The target is a DUF3592 domain-containing protein from the Bacteroidota/Chlorobiota group.

Target sequence: MIVKKVARWAWLIPAILVALSAHQAYTAIQLQKTMDEGISTWAEVTRYDRSDRKDVTHVELDLIVHLPDGTEFERKNLTLPYSIGHRVQADTLQVKVLQGAAQEVVIEQISSTHVRIAWSNFVMSFIGFLMAFGLVFGWNRMLKRSESA

Starting minibinder: PYITHIIDLIATAIITIKLREELREVERELEEGNEEAKERKEKIIEELSIAIITLLIHIIITVIVFLKNQHHQ

A model of the two together, with the target as the first chain:
């Protein structure tokens, strides 16, 4: 009976994996939305920070974004994947801005690669979900059939 | 690294398939009135469950490693 309870609780694994995959797809879609609907402008880089940890590398930026109406706003702790973050070390960057969006500021120079990375993360985590779902479903079905016999 | 992990995943999957077939054989023997098959059935179910847990752990590790290598967002 302990095995049966463990198999029922194992549904958390595909549930977490599908939530993770949905997050990656949401990130990719929001990046594309800002690129499609956003206003092209320039931003000044006030901070460029690279993590030097051996097992984790990422880039954080602080930007001051200049809107065409003459207003400014600050975007702090913009996190980029390492594979593209080192390519945007500059004093000014061309950006797309969509205020109120989940991805308010997207760096134009790297946007296609950033979107591609997010979609690849979605694909990998979704495949993981499908495999885990099939295993947990088959496991619970097997246990149910074996007990009725 | 990845090669050893994949080999372990494939080997565990093969073991799972073999155990599932053996379970079907034992269930057939129970339907034919072989009372001794009950103990073998329970042992096979335990081994199969361990194999499935191992597969789930490998899937989680593979996804986590992939996401770490791609970094955030």
């Amino acid at each position: 009976m302990i095995v049966k309870k463990v198999a029922r609780w194992a549904w958390l694994i595909p549930a977490i994996l599908v939530a993770l995959s949905a997050h990656q797809a949401y990130t990719a879609i929001q990046l594309q939305k800002t690129m499609d609907e956003g206003i092209s402008t320039w931003a000044e880089v006030t901070r460029y920070d690279r993590s030097d940890r051996k097992d984790v590398t990422h880039v954080e930026l602080d930007l001051i974004v200049h809107l065409p109406d003459g207003t400014e706003f600050e975007r702090k702790n913009l996190t980029l994947p390492y594979s593209i973050g080192h390519r945007v070390q500059a004093d000014t960057l061309q950006v797309k801005v969509l205020q109120g969006a989940a991805q308010e500021v997207v760096i134009e120079q790297i946007s296609s690669t950033h979107v591609r990375i997010a979609w690849s993360n979605f694909v990998m985590s979704f495949i993981g979900f499908l495999m885990a779902f099939g295993l947990v479903f088959g496991w619970n079905r097997m246990l149910k059939r074996s007990e009725s016999a | 690294p990845y090669i050893t992990h994949i080999i372990d995943l494939i080997a565990t999957a093969i073991i799972t398939i073999k155990l599932r077939e053996e379970l079907r054989e034992v269930e057939r023997e129970l339907e034919e009135g072989n009372e001794e098959a009950k103990e073998r059935k329970e042992k096979i179910i335990e081994e199969l469950s361990i194999a499935i847990i191992t597969l789930l752990i490998h899937i989680i590790i593979t996804v986590i490693v992939f996401l770490k290598n791609q970094h955030h967002q």

All structures and binding outcomes here are computed, not measured.

## Mutant 1: L48W/I52V/Q73N

Set against the starting design, L48W/I52V/Q73N is predicted to bind worse. On the binder's second helix, W48 keeps leucine's contact with target M142 and also reaches target W139, where the smaller V52 still rests. Position 73, in the binder's tail, has no stable partner either way. The contacts do not explain the loss.

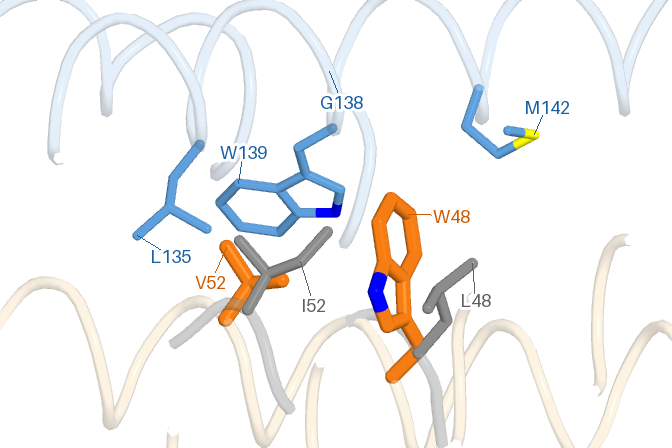
L48W/I52V near target W139 and M142, with old side chains gray, new ones orange and target residues blue. Dashes in these pictures mark polar contacts in a single prediction; the text counts only contacts that most of the models share.

## Mutant 2: L48W/S49F/F66Y

L48W/S49F/F66Y is one to drop, with far worse predicted binding and no reliable bound structure. Originally, binder S49 hydrogen-bonds to target W139, while binder L48 and F66 lie against target M142 and M124, respectively. Phenylalanine cannot make serine's bond and may crowd the tryptophan, though the other replacements could share the blame.

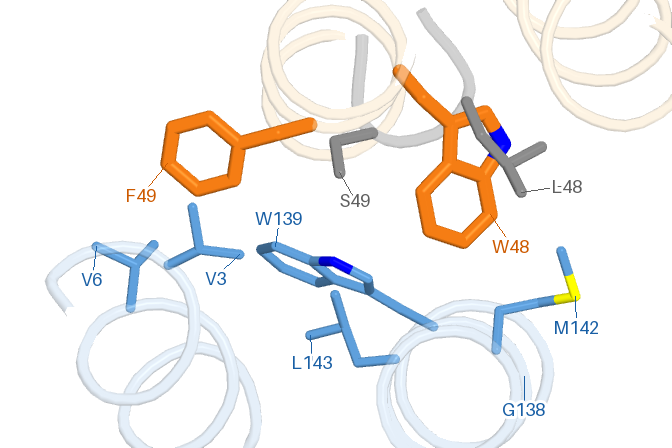
L48W/S49F near target V6, W139 and M142.

## Mutant 3: K68H

For K68H, the computed verdict is neutral for binding. Late in the second helix, lysine grazes target D55, while histidine finds no lasting partner. Any charge attraction there seems to matter little.

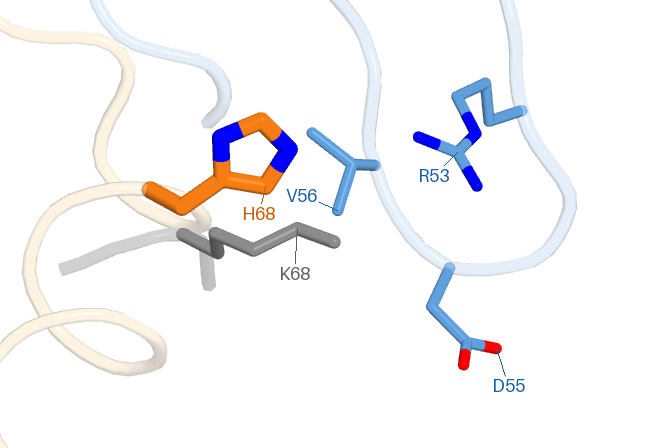
K68H near target R53, D55 and V56.

## Mutant 4: T16V

Against the best design so far, T16V is predicted to win on binding, and it is carried forward. Neither side chain at this first-helix position holds onto the target. Elsewhere, binder L9 meets target M131 and the binder's Q73 backbone bonds to target S83, while binder H71 leaves target P81. Exchanging a hydroxyl for a methyl may help indirectly, through the binder's own packing.

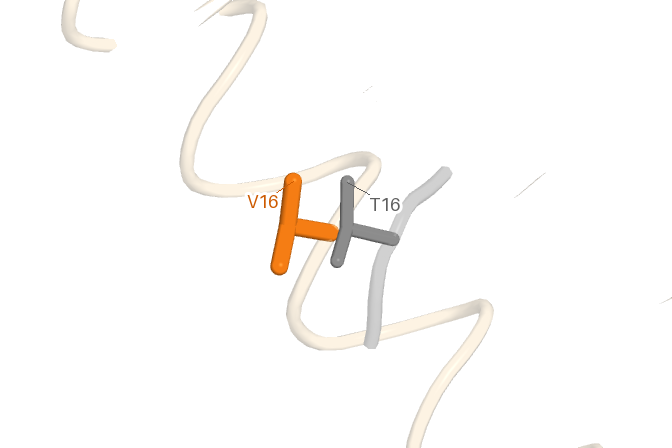
T16V, with no target residue close enough to show.

## Mutant 5: I45N

When it comes to I45N, modelled binding gets worse. This second-helix isoleucine only brushes target M142, L143 and S146, but asparagine keeps no stable contact. Binder L23 also leaves target M142, and hydrogen bonds to target W139 and S83 disappear. A nonpolar residue here may help position its neighbours.

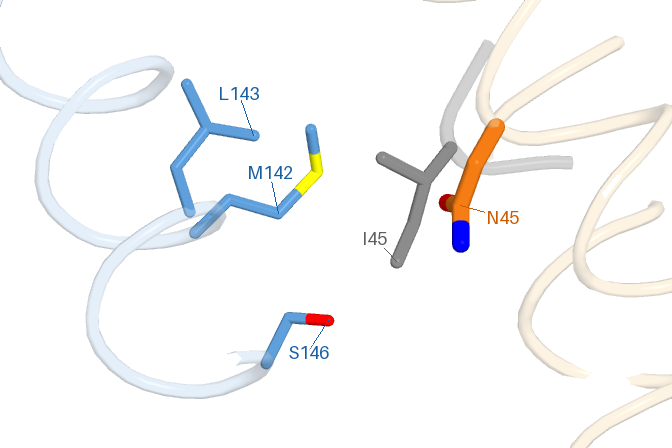
I45N near target M142, L143 and S146.

## Mutant 6: Q70N

Compared with the best design so far, Q70N has superior predicted binding and is kept. At the end of the second helix, glutamine rests on target I117 and N121. Asparagine retains the former contact and makes a backbone hydrogen bond to the latter residue. Binder L67 gains target Q24, binder H72 bonds to target H114, and binder Q73 trades target S83 for a backbone-to-backbone bond with target T79. The shorter side chain may let the tail settle better.

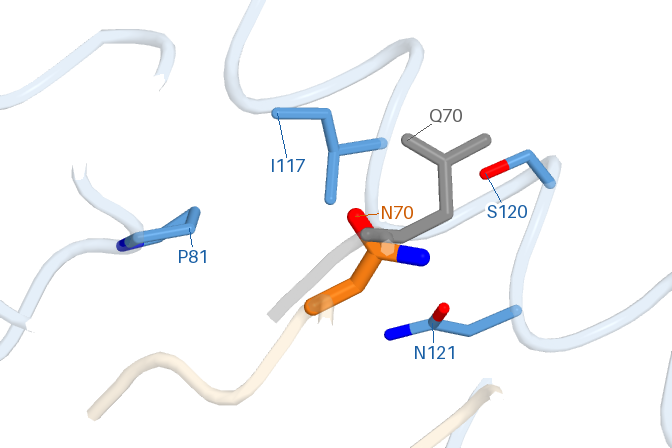
Q70N near target I117 and N121.

## Mutant 7: K43E

K43E brings no predicted gain or loss. Neither residue at this second-helix position engages the target, which probably explains why reversing the charge is tolerated.

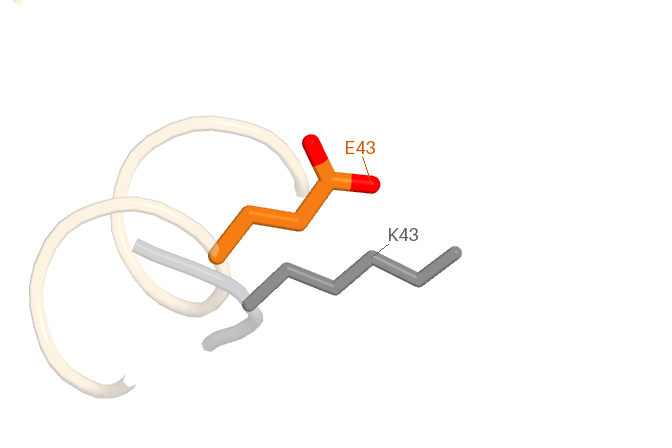
K43E, with no target residue nearby.

## Mutant 8: K68Y

The modelled verdict on K68Y is destabilizing for binding. Lysine and tyrosine both just skim target V56, so the contacts leave this loss unexplained.

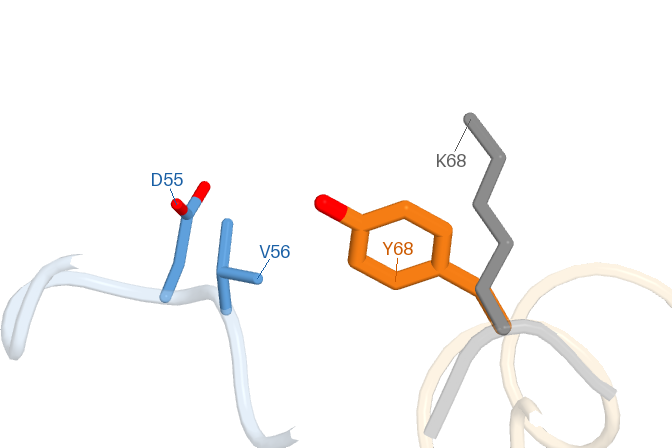
K68Y near target D55 and V56.

## Mutant 9: P1R/N69F/H72V

Against the best design so far, P1R/N69F/H72V is expected to lose heavily on binding. In the binder's tail, V72 touches target H114, I117 and A118 but cannot keep histidine's hydrogen bond to H114. The backbone bond with target T79 also goes. Binder R1 and F69 merely graze target D55 and T57, respectively. Lost polar anchoring is a plausible cause, but no replacement is isolated.

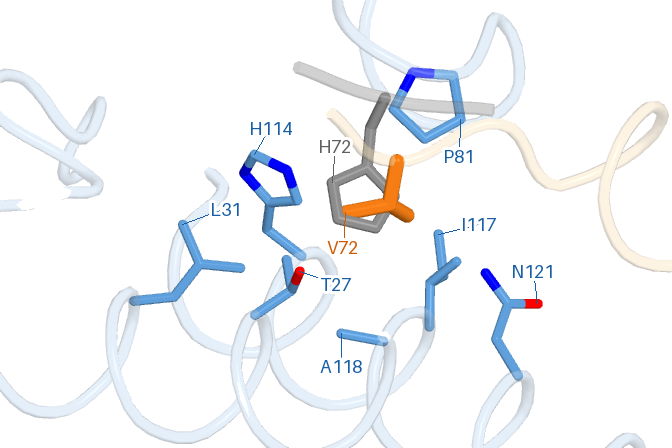
H72V near target H114, I117 and A118.

## Mutant 10: L48W/I59F/K68H

With L48W/I59F/K68H, predicted binding gets worse, despite new hydrogen bonds elsewhere. Midway along the second helix, I59 fits against target G128 and M131, whereas phenylalanine shifts to target M131, A132 and L135. The ring may be too bulky for the surface beside glycine. However, binder H68 loses a light touch on target V56, and binder W48 again reaches target W139, as in an earlier loss, so the cause is uncertain.

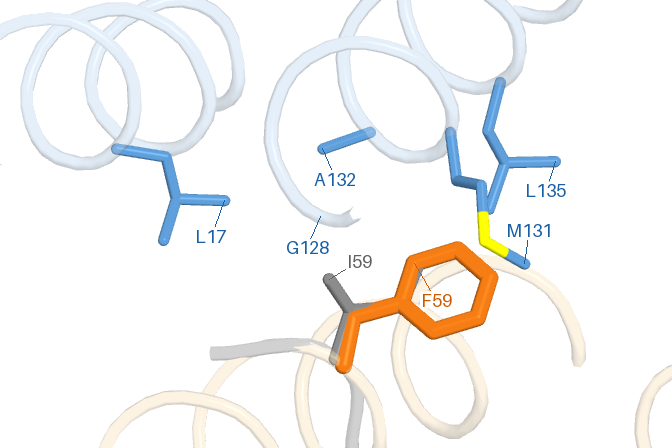
I59F near target G128, M131, A132 and L135.

## Mutant 11: Y2L/D8N/K68H

Set beside the best design so far, Y2L/D8N/K68H shows superior computed binding, and all three replacements are kept. First-helix positions 2 and 8 have no stable target partner before or after. Binder H68 exchanges lysine's brush with target V56 for a backbone hydrogen bond to target H58. Binder I60 gains target I16, while binder L9 leaves target M131. K68H alone is neutral in the starting design, so the gain may depend on its companions or on earlier replacements.

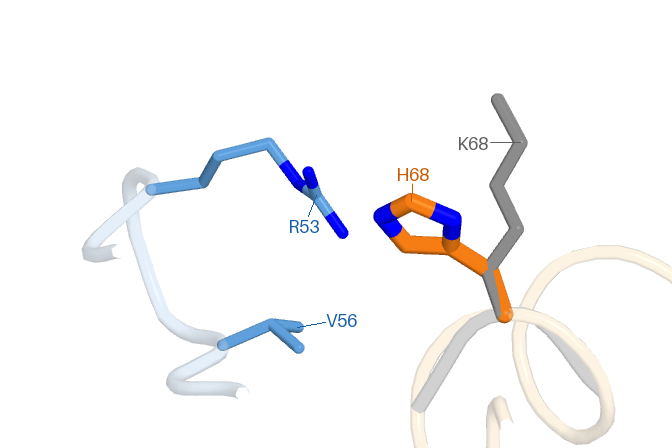
K68H near target R53 and V56.

## Mutant 12: K41R

K41R neither gains nor loses in predicted binding. On the second helix, lysine lightly touches target S146 and A149, while arginine lies against S146 and bonds to its backbone. A bond so near the target's chain end may be worth little.

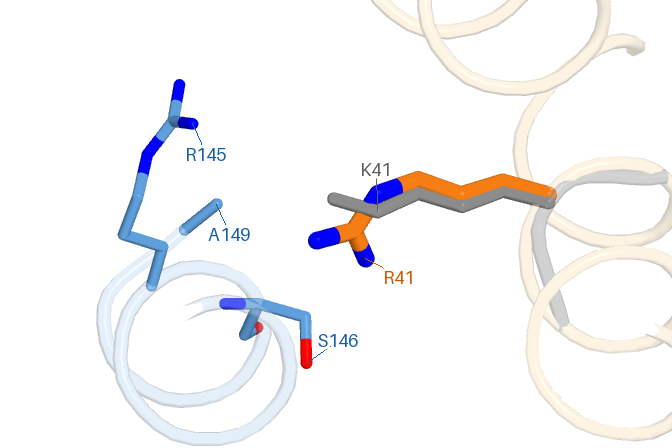
K41R near target S146 and A149.

## Mutant 13: L67N

For L67N, the predicted verdict is weaker binding. This second-helix leucine spans target L20, Q24 and N121, and asparagine keeps only the last. Binder I60 also leaves target I16, and the hydrogen bond to target H114 breaks. The side chains are similar in size, so the lost nonpolar surface probably outweighs the contacts gained elsewhere.

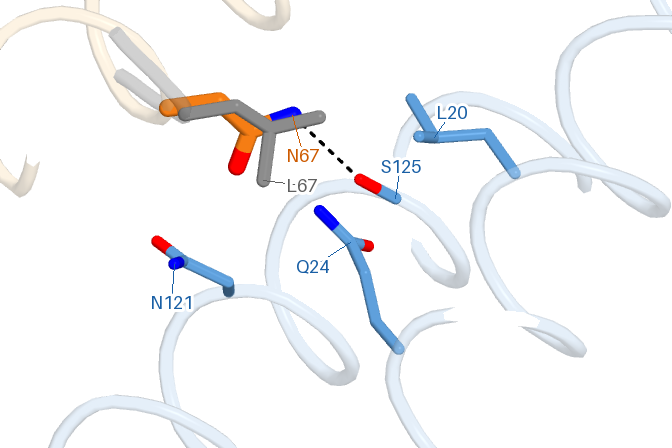
L67N near target L20, Q24 and N121.

## Mutant 14: R20A

Against the best design so far, R20A is expected to tie on binding. Neither residue at this first-helix position keeps contact with the target, so the long charged side chain appears dispensable.

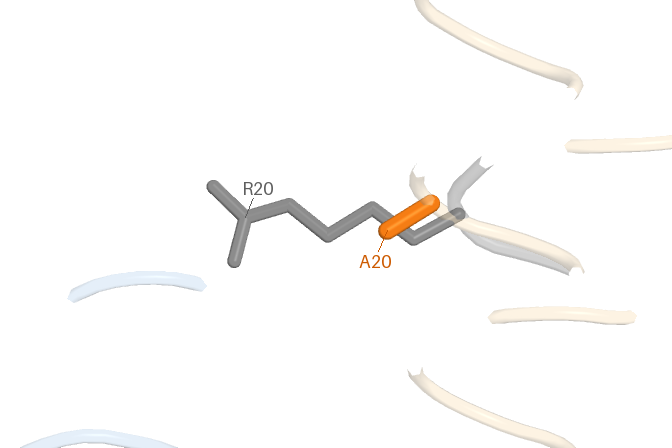
R20A, with no target residue in range.

## Mutant 15: E31A

As for E31A, modelled binding stays about where it was. This first-helix position also lacks a stable target partner before and after, which fits the outcome.

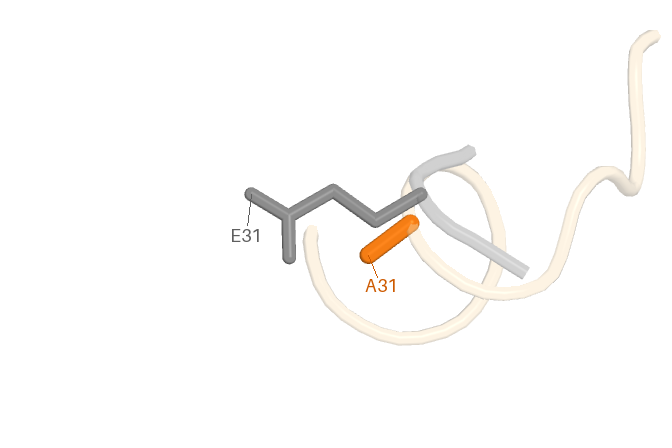
E31A, with no target residue close by.

## Mutant 16: L56F/I60K/L67Y

Compared with the best design so far, L56F/I60K/L67Y has far inferior predicted binding and yields no trustworthy bound structure. Beforehand, binder L56 nestles among target I13, A132, L135, V136 and W139, binder I60 meets target I13 and I16, and binder L67 covers target L20. Larger rings may overfill their sites, and lysine would put a charge against nonpolar surface. Their effects cannot be separated.

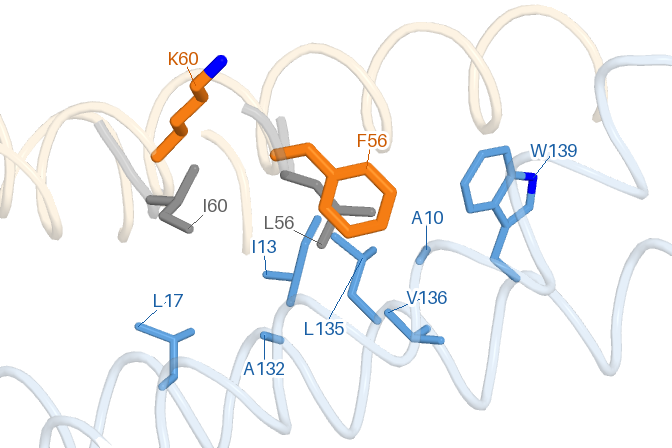
L56F/I60K near target I13, A132, L135, V136 and W139.

## What the predictions favor

The best design overall is mutant 11, which carries Y2L/D8N/T16V/K68H/Q70N and is predicted to bind far better than the start, with a confidently modelled interface.

Final sequence: PLITHIINLIATAIIVIKLREELREVERELEEGNEEAKERKEKIIEELSIAIITLLIHIIITVIVFLHNNHHQ

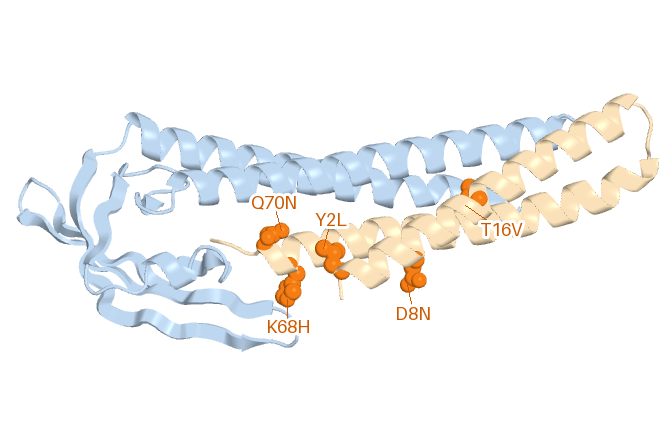
The final complex, with the target pale blue, the binder pale orange and side chains that differ from the start as orange spheres.

The predictions favor a long binder helix with a mostly aliphatic face. Binder L48, I52, I53, L55 and L56 cover the region around target L135, W139 and M142, with the small, polar binder S49 bonding to that tryptophan. Binder I59, I60, V63, F66 and L67 continue the nonpolar stripe toward target L20 and N121.

At the binder's C-terminal end, the preference turns polar: a short N70, an H72 that can bond to target H114, and backbone bonds from binder positions 68 and 73. Away from the main contacts, binder V16 and I45 fare better than the polar alternatives, while positions 20, 31, 41 and 43 tolerate the replacements tried.

The changes to avoid in the binder are asparagine at 45 or 67 and tyrosine at 68. On the weaker evidence of combined replacements, the predictions also disfavor valine at 72, a charge at 60, and bulky rings at 48, 49, 56, 59 or 67.